# Nanobody variants against flagellar protein FlbT

Target, bacterial flagellar protein FlbT: MALKIVLKPYERMIIGGAVVKNGSGKTEFFIENKPTLLREKDILSEKDADTLARKIYFTIQLMYIDPENLVNHHNTYWKLVQMIIEAAPSSLAIIDQISEALLGSRYYLALKVTRKLIEYEQEIIDRV

Starting nanobody, numbered sequentially along the chain: EVQLLESGGGLVQPGGSLRLSCAASGFTFSDYFMSWVRQAPGKGPEWVSGILWSVGIAYYADSVKGRFTISRDNSKNTLYLQMNSLRAEDTAVYYCARGVVVGGQPLDDYRGQGTLVTVSS

Backbone model:
């Protein structure tokens, strides 16, 4: 079963660990299997990784697209986890889900759960 | 210099128990995620368990959940693995490692020389 992909001009996506950026025109193509992919809305730029939860997301994203340095990215992940649990112990349940996914090499699932962590972090920030 | 020295391996019957120890030196033990990794003959390394340093949070491979318990004593720079209900498939050289091995990649950083666990009737 083929998956139809439509990219807007200059839209980015990540597929199979490759970071792809479309050119100036609209592009259509089909992916004939069902790979894990990230669309533009799911890609976090380094400059936007400005909170602990967002830094975790960016680090996991690097595990997916930069496997050559995987050991370093895991070390960074665990340091960030230490910092966020110390700052917000209530995040432990979400962190456990992310950690379990990473230890099973399920990077897309880990990113999906980390969006919940980013949302939770924002809820904490929004409290008065 | 980072050094990790495993001990406590041996021959044990199926259903038996062993407790592995790992003495760490040359780094601030309490600042690191620590792991046990095992390698059965002719196979690649398998991550077994890991433990976070400050809050006692532990993670386990599905193959050992409910049977193995990782722990650490930061005051003694020592990592432990309590192995219960041992099975023949648990036979391997067990390594103490700083960090984690993911996706079957070799440990490129710090691990000890290992301790052999043999589970045999």
């Amino acid at each position: 079963m083929a998956l139809k992909i439509v990219l807007k001009p200059y839209e980015r996506m990540i597929i199979g660990g490759a970071v792809v950026k479309n050119g100036s025109g609209k592009t259509e193509f089909f992916i004939e299997n069902k790979p894990t992919l990230l669309r533009e809305k799911d890609i976090l730029s380094e400059k936007d990784a400005d909170t602990l939860a967002r830094k975790i997301y960016f680090t996991i994203q690097l595990m997916y697209i930069d496997p050559e340095n995987l050991v370093n990215h895991h070390n960074t992940y665990w340091k960030l986890v230490q910092m966020i649990i110390e700052a917000a112990p209530s995040s432990l349940a979400i962190i456990d889900q992310i950690s379990e996914a990473l230890l099973g090499s399920r990077y897309y699932l880990a990113l999906k759960v980390t969006r919940k962590l980013i949302e939770y972090e924002q809820e904490i920030i929004d409290r008065v | 210099e980072v050094q990790l020295l495993e001990s406590g391996g041996g021959l044990v019957q199926p259903g038996g128990s062993l407790r592995l120890s790992c003495a760490a030196s040359g780094f601030t033990f309490s600042d690191y995620f620590m792991s046990w990794v095992r390698q059965a003959p002719g196979k690649g390394p398998e991550w077994v368990s890991g433990i976070l340093w400050s809050v006692g949070i532990a993670y386990y491979a599905d193959s050992v959940k409910g049977r193995f318990t990782i722990s650490r004593d930061n005051s003694k720079n020592t990592l432990y693995l309590q192995m219960n209900s041992l099975r023949a498939e648990d036979t391997a050289v067990y390594y103490c490692a700083r960090g984690v091995v993911v996706g079957g990649q070799p440990l490129d950083d710090y691990r000890g020389q290992g301790t052999l666990v043999t589970v045999s009737s």

Every structure and outcome here is a computed prediction, and no binding was measured.

## Aromatic residues of CDR1 and CDR2

Q: With the starting nanobody as the reference, what does Y59→N in CDR2 do?

A: The modelled interaction gets much weaker. Y59 lies against target W78, D96, S99 and L103, hydrogen bonding to D96 and S99. Asparagine probably cannot span that patch, and the variant has no reliable placement on the target.

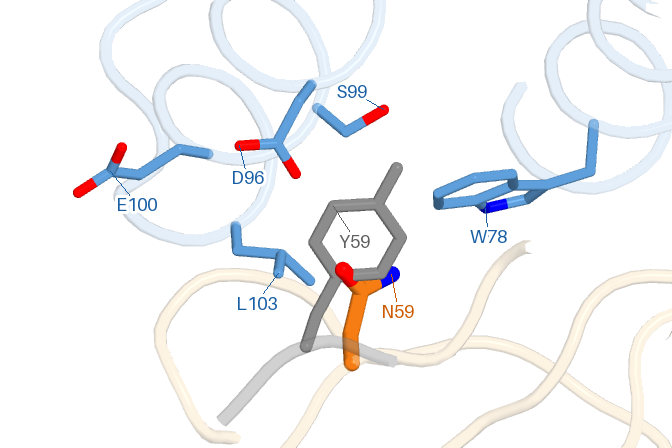
Binder Y59→N, with the old side chain in gray, the new one in orange, and target W78, D96, S99 and L103 in blue. Dashes in these pictures mark polar contacts in a single prediction; the text goes by what most predictions agree on, which may be fewer bonds.

Q: What follows from F33→Y in CDR1?

A: This edit is predicted to weaken binding greatly. F33 rests on target W78, whereas the tyrosine variant finds no convincing pose. The added hydroxyl may lack room or a polar partner, so F33 stays.

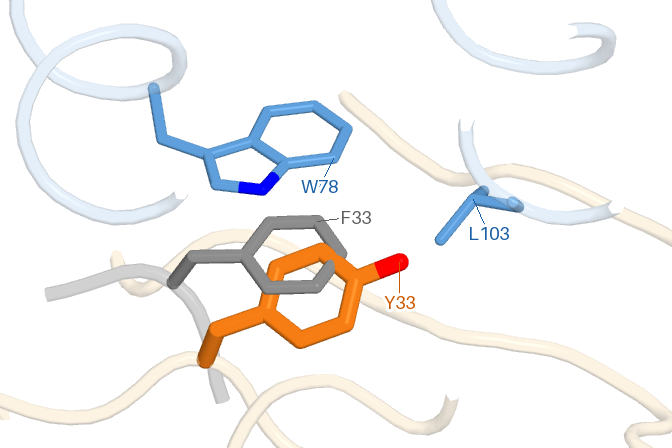
Binder F33→Y beside target W78 and L103.

## CDR2 and CDR3 along the target helices

Q: How does S54→R + D108→Y, in CDR2 and CDR3 respectively, compare?

A: This variant is expected to be a stronger binder and becomes the reference. S54 grazes target E86, R54 grazes target I85, and position 108 has no lasting contact in either form. Elsewhere, binder V101 gains packing with target L70, V71 and H74, while binder K65 loses its salt bridge to target E100. The benefit may be indirect, and neither edit can be credited alone.

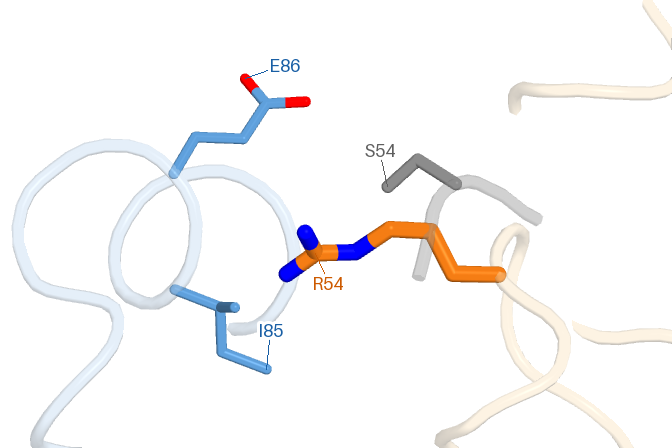
Binder S54→R near target I85 and E86.

Q: What happens with V101→P in CDR3?

A: Predicted binding is about the same, so the reference keeps V101. Valine touches target L70, V71 and H74, but proline meets target L103 in a shifted pose. Binder R54 gains a salt bridge to target E86, while binder V102 loses its contacts with target L103 and S105. Such gains and losses may cancel.

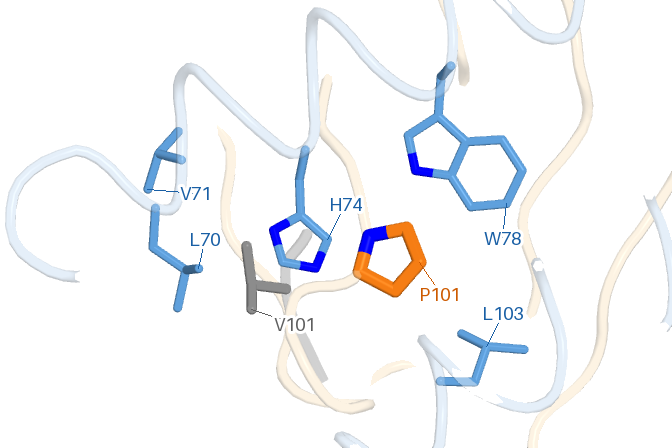
Binder V101→P with target L70, V71, H74 and L103.

Q: How does L52→Y in CDR2 fare?

A: The modelled interaction gets weaker, and L52 stays. Either side chain contacts target W78, but with tyrosine, binder Y59 loses its packing on W78 and its hydrogen bond to target D96. Binder W47 also leaves target L103. The larger ring may displace these neighbours, outweighing new contacts at target H74 and N75.

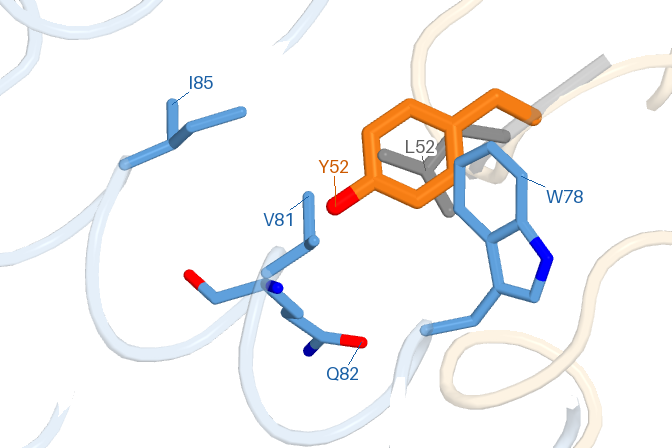
Binder L52→Y among target W78, V81, Q82 and I85.

Q: What is the effect of V100→L + V101→Y in CDR3?

A: The pair is predicted to weaken binding and is dropped. V100 only brushes target H74, whereas leucine reaches target W78 and L103. Tyrosine, however, gives up valine's contacts with target L70, V71 and H74, and binder V102 loses its backbone hydrogen bond to target S105. The loop may accommodate the extra bulk poorly, though the two edits cannot be separated.

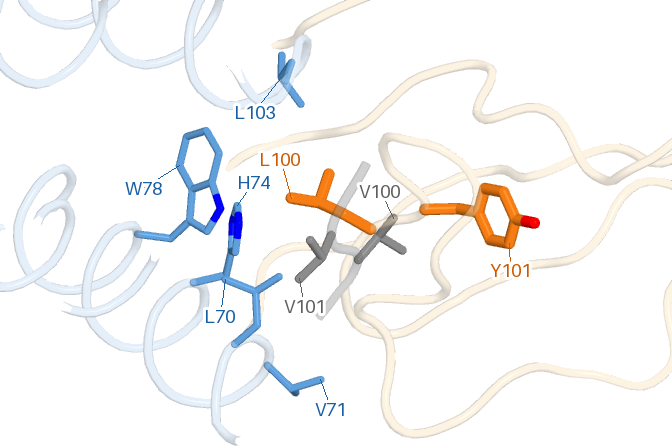
Binder V100→L + V101→Y with target L70, V71, H74, W78 and L103.

Q: What does G99→R do at the base of CDR3?

A: The variant is expected to be a much weaker binder and is set aside. Glycine sits at the edge of contact with target V71 and N75, and with arginine no dependable complex emerges. A long, charged side chain probably does not fit so near the helix.

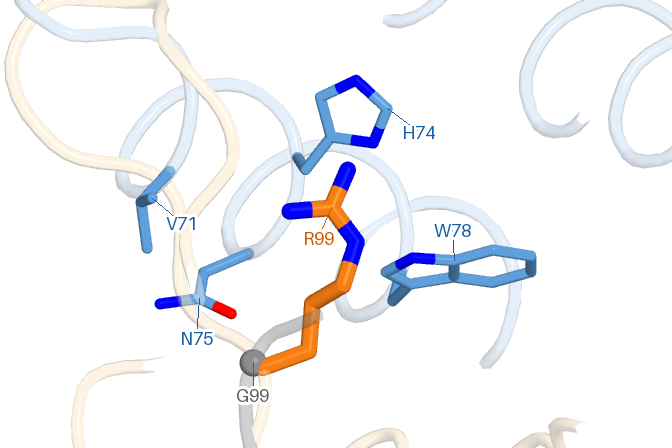
Binder G99→R, overlaid on the reference pose, with target V71, H74, N75 and W78.

## Around target Q82

Q: How does the charge reversal D31→K in CDR1 compare?

A: It is predicted to weaken binding, so D31 remains. Aspartate lightly touches target K79, and lysine lightly touches target Q82. Replacing a negative charge with a positive one near K79 may be unfavorable. Farther away, binder V102 loses its backbone hydrogen bond to target S105 and binder D109 leaves target V71, so the cause is uncertain.

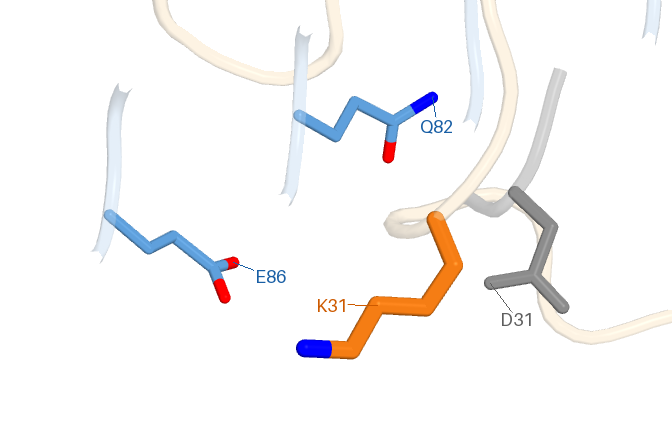
Binder D31→K near target Q82 and E86.

Q: What follows from W53→Q in CDR2?

A: The modelled interaction gets stronger, making this variant the reference. Tryptophan simply leans on target Q82. Glutamine keeps that contact, hydrogen bonds to the backbone of target W78, and bonds to Q82 through its own backbone. Nearby, binder R54 forms a salt bridge with target E86, and binder L52 and V55 reach target V81 and I85, respectively. Removing the bulky ring plausibly lets the whole loop settle against the helix.

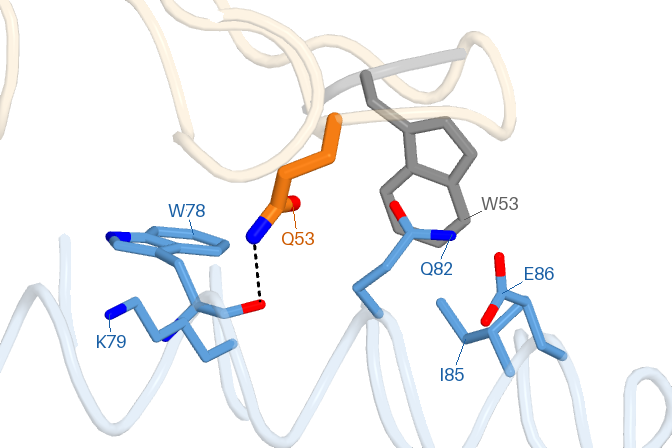
Binder W53→Q with target W78, Q82, I85 and E86.

Q: What happens with V55→A in CDR2 + Y108→L in CDR3?

A: Predicted binding hardly changes, and neither edit is kept. Alanine loses valine's packing on target I85, while position 108 skims target V71 either way. Binder V101 also loses its contacts, perhaps offset by binder L52, Y59 and V100 gaining contact with target Q82, D96 and H74, respectively.

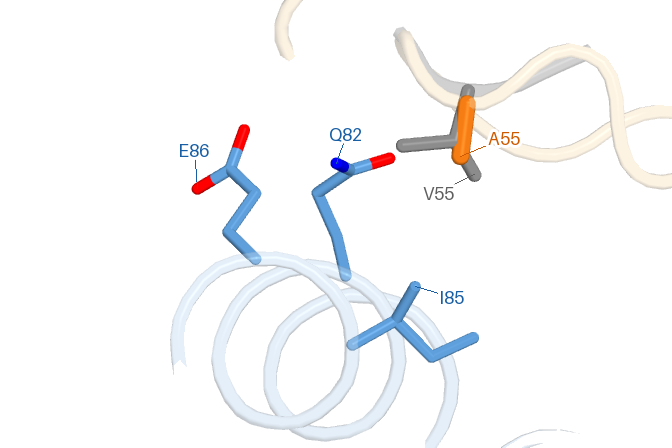
Binder V55→A beside target Q82, I85 and E86.

## CDR3 near target N75 and L103

Q: What is the effect of V102→T in CDR3?

A: The modelled interaction stays about level, and V102 remains. Threonine, similar in shape to valine, preserves the contact with target L103. It adds a hydrogen bond to that residue's backbone, and its own backbone bonds to target S105. These bonds may only repay the cost of taking polar groups out of water.

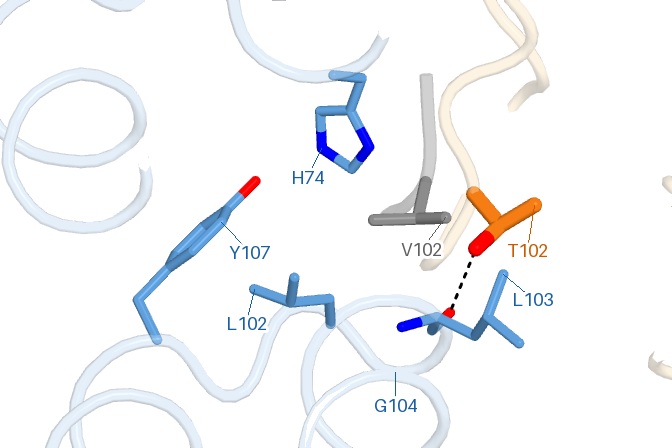
Binder V102→T near target H74, L102, L103 and G104.

Q: How does G99→T in CDR3 fare?

A: It is expected to bind about as well as the reference, which stays unchanged. Threonine packs against target H74 and N75, where glycine only grazes N75. Binder Y32 also reaches N75, but binder D109 loses its hydrogen bond there, suggesting an even trade.

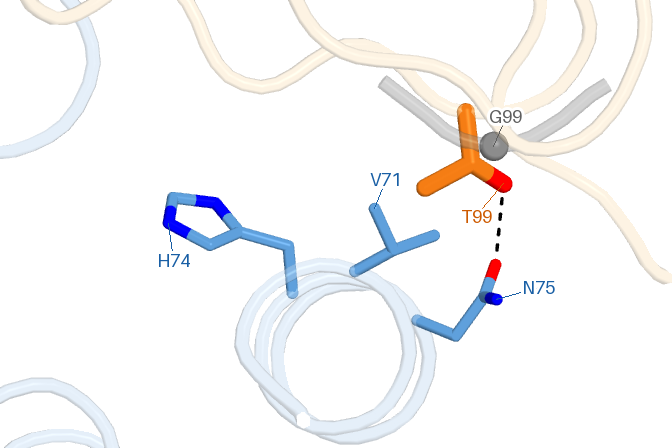
Binder G99→T beside target V71, H74 and N75.

## Across the CDR2 and CDR3 surfaces

Q: What does Q53→G in CDR2 + V102→I in CDR3 do?

A: The pair leaves predicted binding much the same and is not carried forward. Glycine loses glutamine's side-chain contacts but retains the backbone hydrogen bond to target Q82, which the backbone of binder D31 now also engages. Isoleucine still touches target L103 and adds a backbone bond to target S105. The glutamine side chain may be dispensable, although one edit could be masking the other.

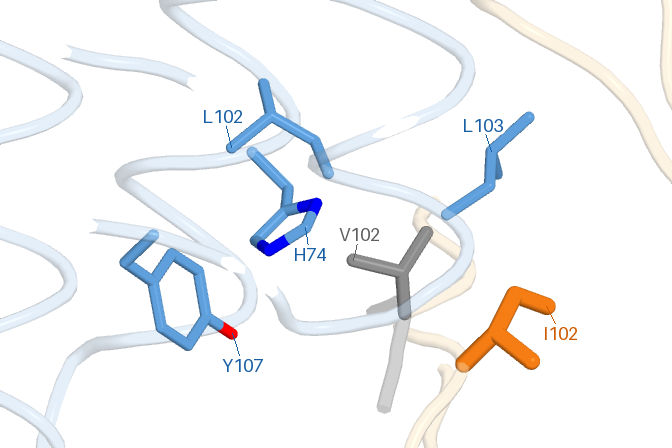
Binder V102→I with target H74, L102, L103 and Y107.

Q: How does G99→N in CDR3 compare?

A: There is no clear change in the modelled interaction, so G99 stays. Asparagine makes fuller contact with target N75 than glycine does, but binder D109 again loses its hydrogen bond to that residue. Position 99 seems to tolerate modest, uncharged side chains without profiting from them.

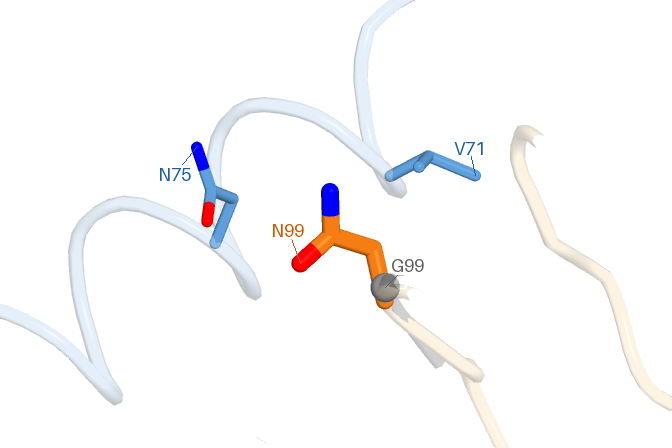
Binder G99→N next to target V71 and N75.

Q: What happens with Q53→V in CDR2?

A: This edit is predicted to strengthen binding, and the variant becomes the reference. Valine gives up glutamine's bond to target W78 and its packing on target Q82, but keeps the backbone hydrogen bond to Q82. The backbones of binder S30 and D31 now bond to Q82 too, and binder L52 packs against it, though binder Y59 loses its hydrogen bond to target S99. A compact, branched side chain may leave room for CDR1 while holding CDR2 more firmly than glycine would.

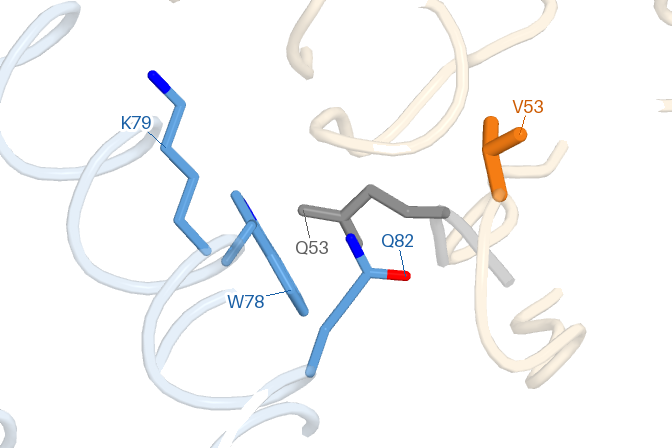
Binder Q53→V with target W78, K79 and Q82.

Q: What is the effect of I57→T in CDR2?

A: Expected binding is about the same, and the reference keeps I57. Isoleucine rests on target L92, while threonine makes only glancing contact with target I85, L92 and D96. This hydrophobic contact apparently contributes little.

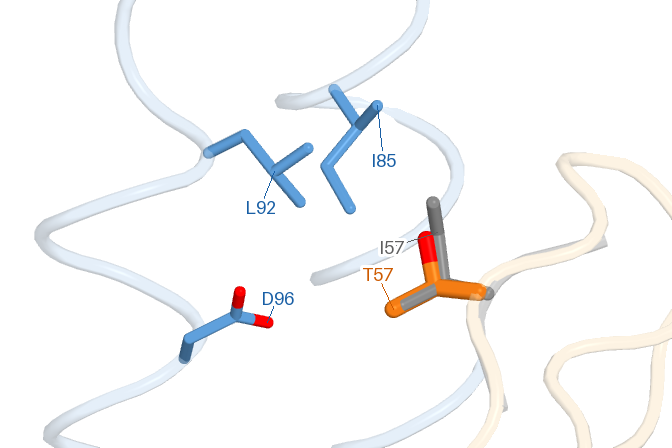
Binder I57→T near target I85, L92 and D96.

## The whole interface

The highest-ranked design carries W53→V + S54→R + D108→Y and is expected to be a much stronger binder than the starting nanobody.

Its sequence: EVQLLESGGGLVQPGGSLRLSCAASGFTFSDYFMSWVRQAPGKGPEWVSGILVRVGIAYYADSVKGRFTISRDNSKNTLYLQMNSLRAEDTAVYYCARGVVVGGQPLYDYRGQGTLVTVSS

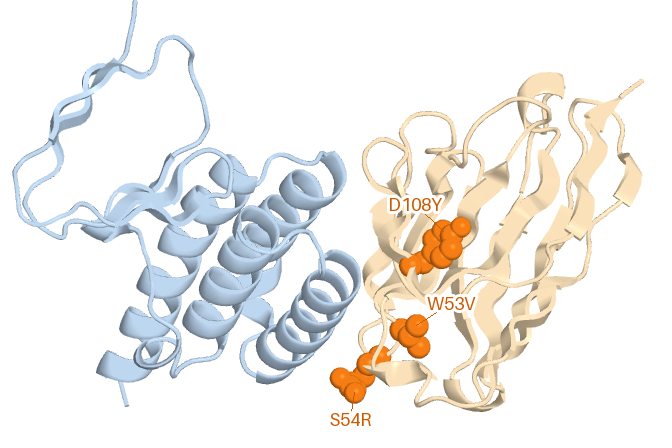
The final complex, with the target in pale blue, the binder in pale orange, and side chains that differ from the start as orange spheres.

The predictions favor a binder that covers target W78 and L103 with well-fitted hydrophobic side chains: binder F33 and L52 on the former, and W47, Y59, V100 and V102 on the latter. Binder Y59 suits its site by combining a broad ring with a hydrogen bond to target D96. CDR3 extends the interface, with binder L107 on target L70 and H74, and binder D109 bonded to target N75.

They also favor surrounding target Q82 with backbone hydrogen bonds from CDR1 and CDR2, with compact valine the best residue tried at binder position 53. Binder R54 pairs with target E86, although its benefit is never separated from that of binder Y108. Binder positions 57 and 102 accept threonine with little predicted change.

The predictions argue against shortening binder Y59 to asparagine, placing tyrosine at 33 or 52, keeping tryptophan at 53, enlarging 100 and 101 together, or introducing lysine at 31 or arginine at 99.